# Fitting a minibinder to a strand edge and hydrophobic groove on an acyl-CoA thioesterase

The site on this acyl-CoA thioesterase, from the Terrabacteria group, posed a mixed chemical problem. An exposed strand offered backbone groups that needed hydrogen-bond partners, while the surface between that strand and a neighbouring helix was largely nonpolar.

Target sequence: MDIVPVTTRHLVKNADLNHHGTLFAGRMAEWFVETGLMAAAAFIPVENIVCLNIHNMVFKKPVQLGEIVKFTGKIVLAGRTSLIANICMRVGDTEIVNGFITYVNVGKNGRPIPHNVVIEATREEDIALQEQAKKLHR

Starting minibinder, 93 residues: MKIFNFEEFEKQLEKLGFDDLREAVLFVISLIYLVLKSRVKDEEVKKILEKLNEEFHKRVSEAKNPEEIKSLAKEFYDIMQELYDELFGIEED

In silico complex, binder last:
């Protein structure tokens, strides 16, 4: 079973811009987390998913654009209660941000509960991402 | 558990120009806020988190130099990490 990416795209509109004419950082962060959440929601109910932490955030280029932004999210590792996503943001071919988010499957009391998700990486790129995620997951 | 590897982030900030540094910090502040917000059920606590996020967004947006932005980022991270520890403690997979 291969890792299947989720891709989201957003046309940046005036309502998404700050008073300097660039994309609100808060709006960008919402799209970043939401893309990882959508990837996790393919495996566990969205109402059970919370964000636990963020890892290995790499900023390659700053964001100042009123353009179409593309996010790619992949679940690259499954722990007992957790799913680790890699999320990459691009404008055209230019990578803007890359990072990992840990999502956790929680019950009604907000406590982590096990899931039965199995993630197998078969592509070289995905295997590398999974190995990175294993170092984050203890 | 740490919300975010702030130490590694600080190293990256050293390579960014002023405007780029501001945008990177605003983005990370927003991410940290969203992590805590996703875990919090109490509406009064959510309002406190929202006000902290708004306050630091304003302060970072108005900052006049890179050192001020870096200091604000560290301050926000420390506050939010402390809140995270108090509210949830250590939870492991």
């Amino acid at each position: 079973m291969d890792i299947v990416p989720v891709t989201t795209r957003h046309l940046v509109k005036n309502a998404d811009l700050n008073h300097h004419g660039t994309l609100f950082a808060g709006r960008m962060a919402e799209w970043f987390v939401e893309t990882g959440l959508m990837a996790a929601a393919a495996f566990i109910p969205v109402e059970n998913i919370v964000c636990l932490n963020i890892h290995n955030m790499v900023f390659k280029k700053p964001v100042q654009l009123g353009e179409i932004v593309k996010f790619t999210g992949k679940i690259v590792l499954a722990g007992r209660t957790s799913l680790i996503a890699n999320i990459c943001m691009r404008v055209g071919d230019t990578e803007i941000v890359n990072g990992f988010i840990t999502y956790v499957n929680v019950g009604k009391n907000g406590r982590p509960i096990p899931h039965n998700v199995v993630i197998e990486a078969t592509r070289e790129e995905d295997i590398a991402l999974q190995e990175q995620a294993k170092k984050l997951h203890r | 558990m740490k919300i975010f590897n702030f130490e590694e982030f600080e190293k990256q900030l050293e390579k960014l120009g002023f405007d780029d540094l501001r945008e990177a910090v605003l983005f990370v502040i927003s991410l940290i806020y969203l992590v805590l917000k996703s875990r919090v059920k109490d509406e009064e606590v959510k309002k406190i988190l929202e006000k902290l996020n708004e306050e630091f967004h304003k302060r970072v947006s108005e900052a006049k130099n890179p050192e001020e932005i870096k200091s604000l980022a560290k301050e926000f991270y420390d506050i939010m990490q402390e809140l995270y520890d108090e509210l949830f403690g250590i939870e492991e997979d």

All structures and outcomes here were computed, and none was confirmed by experiment.

In the starting model, the binder's N-terminal loop ran along target Leu52 to Ile54, and Gln12 on its first helix hydrogen-bonded to the target backbone further on. Its second helix laid Phe27, Leu31 and Val35 across the nonpolar surface. Each mutant was made from the best design so far and compared with it.

## 1. I3M and F9V

The sequence containing I3M and F9V was predicted to bind more loosely and was dropped. Binder Met3 kept the backbone hydrogen bond to target Ile54, but Val9 only grazed target Phe59, where Phe9 had rested. Binder Phe4 and Gln12 also lost their hold on target Met57. Removing the ring was the likelier cause, although the changes were not separated.

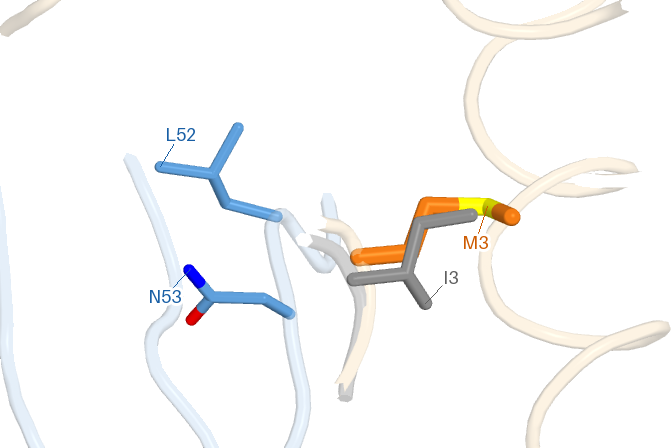
I3M beside target Leu52 and Asn53, with the old side chain in gray, the new one in orange and target residues in blue. The close-ups each come from a single predicted structure, whose polar contacts are dashed; the text counts only contacts that most of the models share.

## 2. R39K and H57Q

If tested, R39K with H57Q was expected to come out level with the starting design, which stayed in place. Binder Lys39 lay against target Val50 as arginine had, and Gln57 gave up only a faint contact with target Gly26.

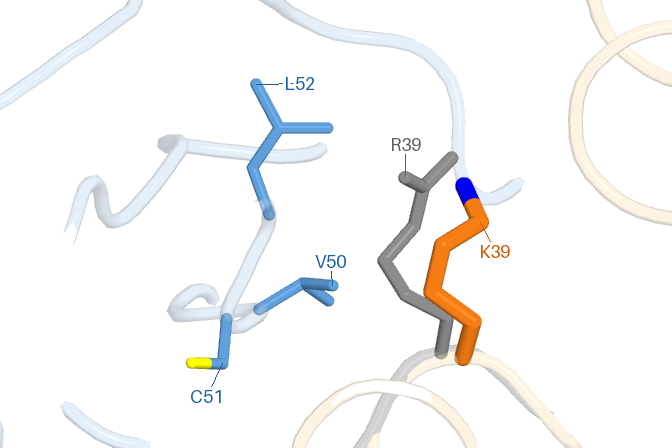
R39K near target Val50, Cys51 and Leu52.

## 3. D20F

The D20F mutant was predicted to bind more avidly and became the best design so far. On the binder's second helix, Asp20 had met only target Pro62, whereas Phe20 spread along the target loop from Phe59 through Lys60 and Lys61 to Pro62. Lysines have long hydrocarbon stems, so even this charged loop probably offered a ring useful surface to bury. The gain came despite binder Ser38 losing its hydrogen bond to the backbone of target Cys51.

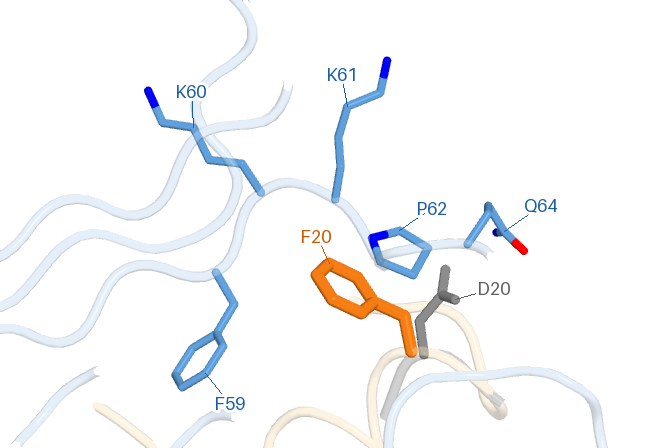
D20F with target Phe59, Lys60, Lys61 and Pro62.

## 4. S30K and L31I

With S30K and L31I, the modelled affinity fell, and neither was kept. Binder Ser30 had only brushed the target helix, while Lys30 formed a salt bridge with its Glu30. Binder Ile31 picked up target Phe32 and Val33 but lost Met57. A β-branched side chain may have fitted the groove poorly, or the salt bridge may not have repaid the cost of desolvating its charges.

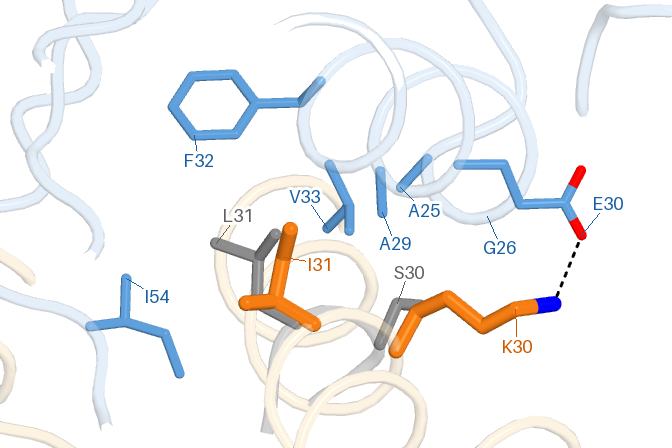
S30K and L31I among target Ala29, Glu30, Phe32, Val33 and Ile54.

## 5. F20P and L31Y

For F20P with L31Y, the computed verdict was a large loss. Binder Pro20 let go of the loop that Phe20 had covered. Tyr31 hydrogen-bonded to the backbone of target Asn53 and Ile54, while binder Ile3 lost its bond to target Ile54 and Gln12 its bond to target Phe59. Tyrosine may have competed for the strand edge, but either change could have done the damage. Both were discarded.

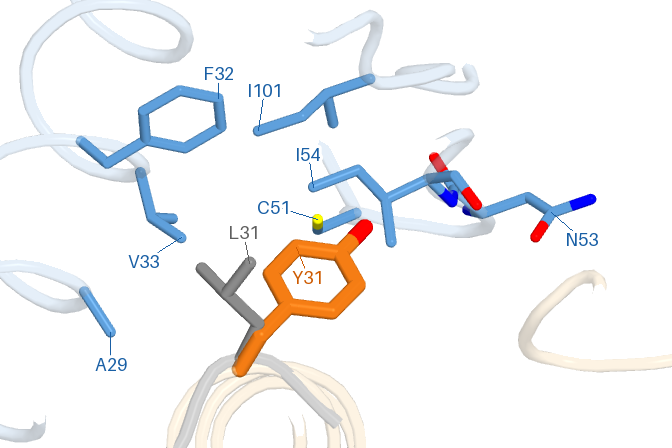
L31Y with target Val33, Cys51, Asn53, Ile54 and Ile101.

## 6. F27W and V35Y

The predicted binding outlook for F27W with V35Y was strongly negative, so the pair went no further. Binder Trp27 retained the old ring's partners and added target Met89 and Val97, while Tyr35 traded target Ile54 for Leu52. Binder Lys2 and Ile3 lost their backbone bonds to the target strand, suggesting that the extra bulk pushed the N-terminal loop away.

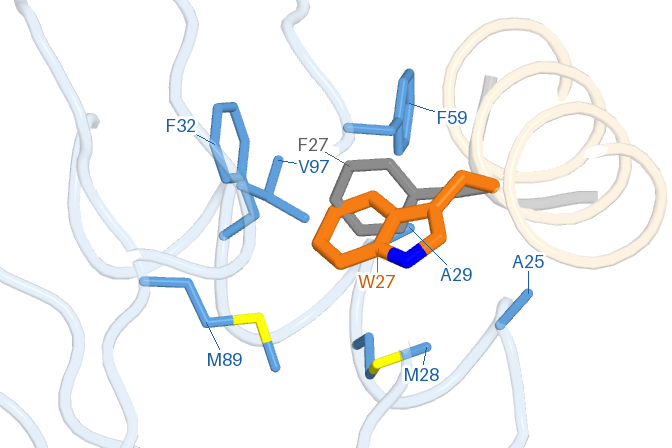
F27W among target Met28, Phe32, Phe59, Met89 and Val97.

## 7. R39M

The sequence containing R39M bound about as tightly in the prediction and was not adopted. Like arginine in the best design so far, binder Met39 merely skimmed target Val50 and Cys51. Contacts gained elsewhere, including binder Phe88 against target Leu52, brought no clear benefit.

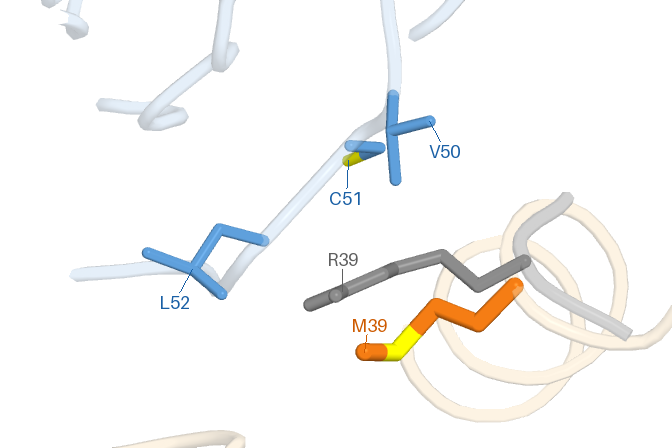
R39M beside target Val50, Cys51 and Leu52.

## 8. F4W and L31V

In a test, F4W with L31V was expected to finish far behind the best design so far. Binder Phe4 had nestled against target Ile54 and Met57, but Trp4 hardly reached Ile54. The shorter Val31 touched target Val33 instead of Met57. Both changes thus withdrew packing from that methionine, a plausible reason for the loss, and both were rejected.

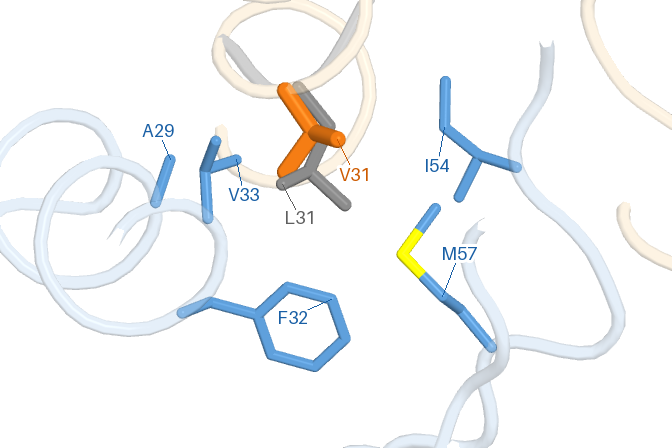
L31V with target Ala29, Val33, Ile54 and Met57.

## 9. L31A and K41E

The L31A and K41E mutant was predicted to bind less avidly and was set aside. Binder Ala31 made only glancing contact with target Ala29 and Ile54, probably leaving the groove underfilled. In a binder loop, Glu41 lost lysine's marginal contact with target Lys108, and the charge reversal may also have contributed.

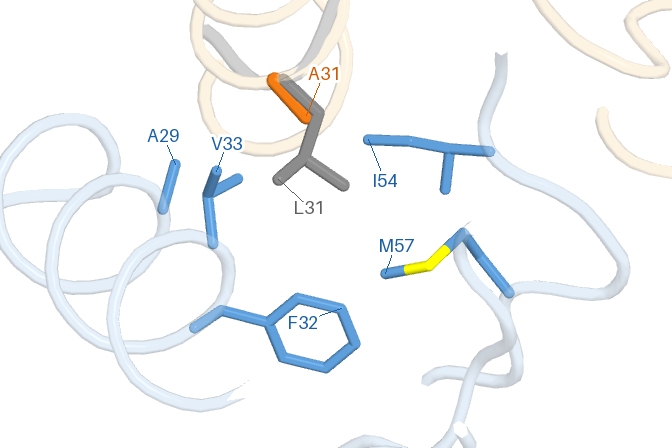
L31A facing target Ala29, Ile54 and Met57.

## 10. K41A

With K41A, the computed affinity stayed about where it was, and Lys41 was retained. Alanine also lost the light contact with target Lys108, so that contact appeared dispensable. This pointed toward L31A in the previous mutant, though alanine could not test the effect of a negative charge.

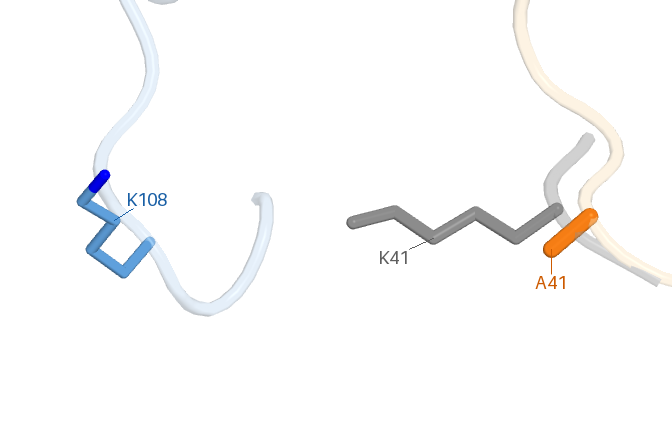
K41A near target Lys108.

## 11. Q12S

The predicted verdict on Q12S was a loss, so glutamine stayed. Binder Gln12 had hydrogen-bonded to the backbone of target Met57 and Phe59 and leaned on Val58. Ser12 made no lasting contact. Serine is also polar, but it was presumably too short to bridge the gap.

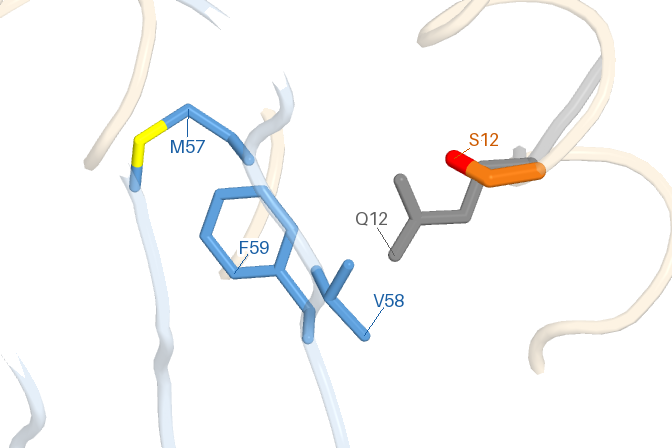
Q12S opposite target Met57, Val58 and Phe59.

## 12. I3L

The modelled binding outlook for I3L was neutral, and the change was not kept. Binder Leu3 made the same backbone bond to target Ile54 as isoleucine and methionine had, consistent with a position that worked mainly through its main chain.

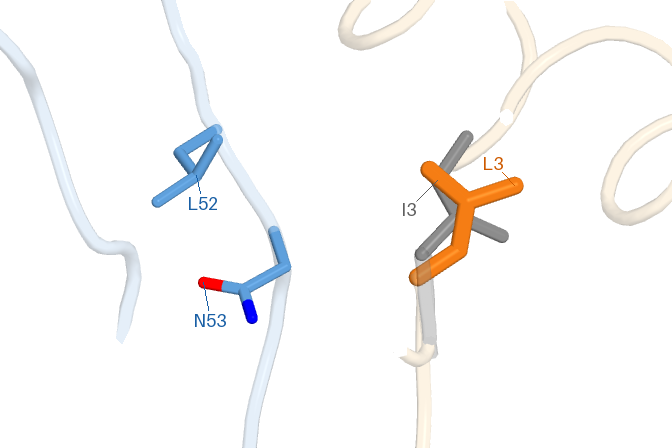
I3L alongside target Leu52 and Asn53.

## 13. F20M and H57Q

The sequence containing F20M and H57Q was computed to bind more loosely and was dropped. Binder Met20 held target Lys61 and Pro62 but no longer covered Phe59 or Lys60, and Gln57 again lost a faint touch on target Gly26. Since H57Q had been part of a neutral pair earlier, the missing ring was the likelier explanation.

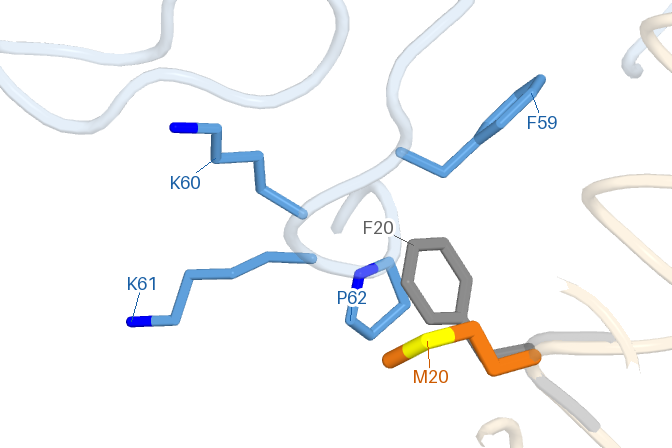
F20M with target Phe59, Lys60, Lys61 and Pro62.

## 14. L26I and R39L

If tested, L26I with R39L was expected to come out ahead, and this became the best design so far. Binder Leu26 had scarcely met target Ala25, whereas Ile26 settled against Thr22 and Ala25. Further along the same binder helix, Leu39 turned arginine's loose contacts into packing against target Val50 and Cys51. Both plausibly improved the nonpolar fit, but neither was tried alone.

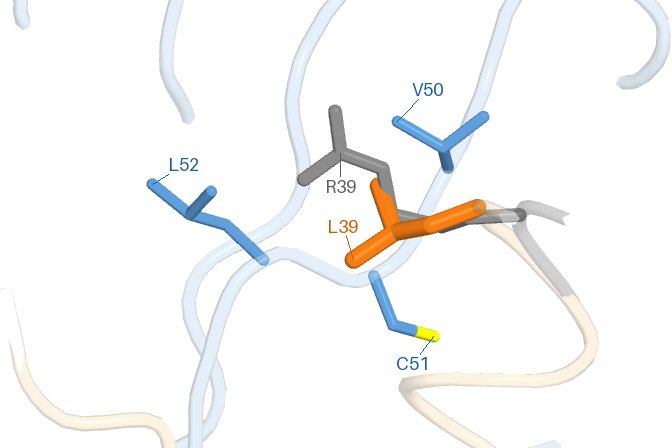
R39L next to target Val50, Cys51 and Leu52.

## 15. H57S

The H57S mutant was predicted to bind about as well as the best design so far and was not carried forward. On the binder's third helix, His57 had only brushed target Thr22 and Gly26, and Ser57 still grazed Thr22. There seemed to be little to lose.

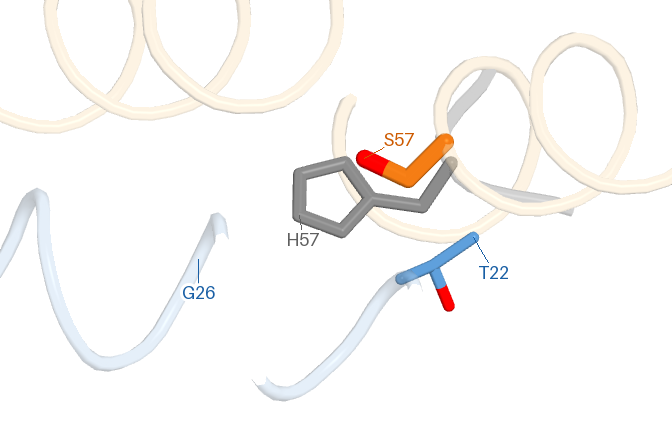
H57S near target Thr22 and Gly26.

## 16. E8Y and R22Y

With E8Y and R22Y, the predicted affinity fell sharply, and the pair was discarded. Binder Tyr8 lay against target Asn56 and Val58, and Tyr22 against target His20, where the original residues had made little or no contact. Binder Ser38 lost its packing with target Val50 and Cys51, but the contacts did not explain so large a drop.

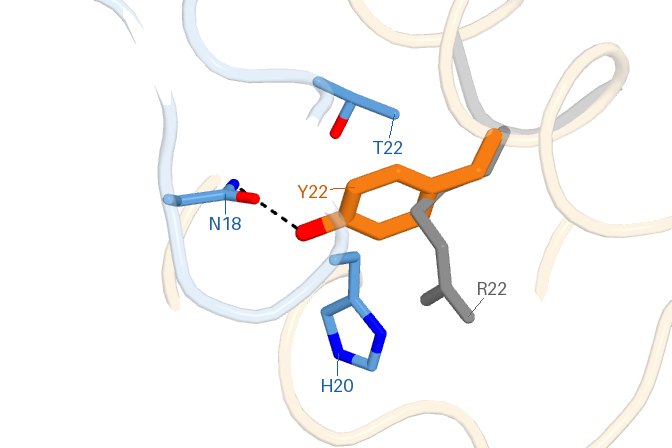
R22Y with target Asn18, His20 and Thr22.

## 17. K15G

For K15G, the computed verdict was neutral, and lysine stayed. Neither residue at this position on the binder's first helix made a persistent contact with the target. Glycine tends to destabilize helices, but no such cost showed in the prediction.

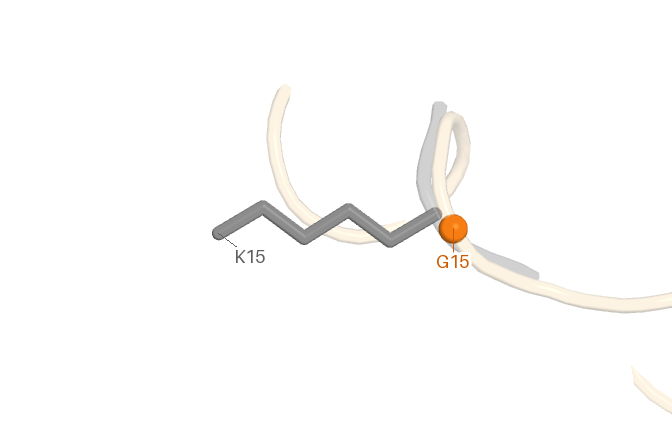
K15G, with no target residue close enough to be drawn.

## The resulting design and what the predictions favor

The best design overall carried D20F, L26I and R39L, and was predicted to bind far better than the start, with a confidently modelled interface.

Final sequence: MKIFNFEEFEKQLEKLGFDFLREAVIFVISLIYLVLKSLVKDEEVKKILEKLNEEFHKRVSEAKNPEEIKSLAKEFYDIMQELYDELFGIEED

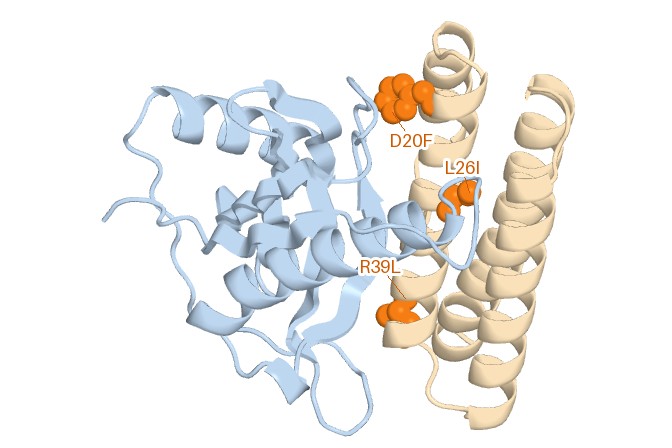
The whole final complex, with the target in pale blue, the binder in pale orange and the side chains that differ from the start as orange spheres.

The predictions favor a binder that satisfies the target's exposed backbone. Binder positions 2 and 3 should stay paired with target Asn53 and Ile54, and position 12 needs a polar side chain with glutamine's reach.

Beside those bonds, they favor closely fitted nonpolar groups. The clearest case is binder Phe20 over the target loop from Phe59 to Pro62. Binder Phe4, Phe9, Phe27, Leu31 and Val35 cover the surface around target Ile54, Met57 and Phe59, with Ile26 and Leu39 together extending the patch. Every replacement of binder Leu31 lost target Met57 and fared worse, although each came with a second change.

The predictions argue against shrinking these anchors or crowding the groove with tryptophan and tyrosine, since added contacts often accompanied weaker modelled binding. Binder positions 15, 41 and 57 tolerated the single changes tried there and look like the safer places to vary.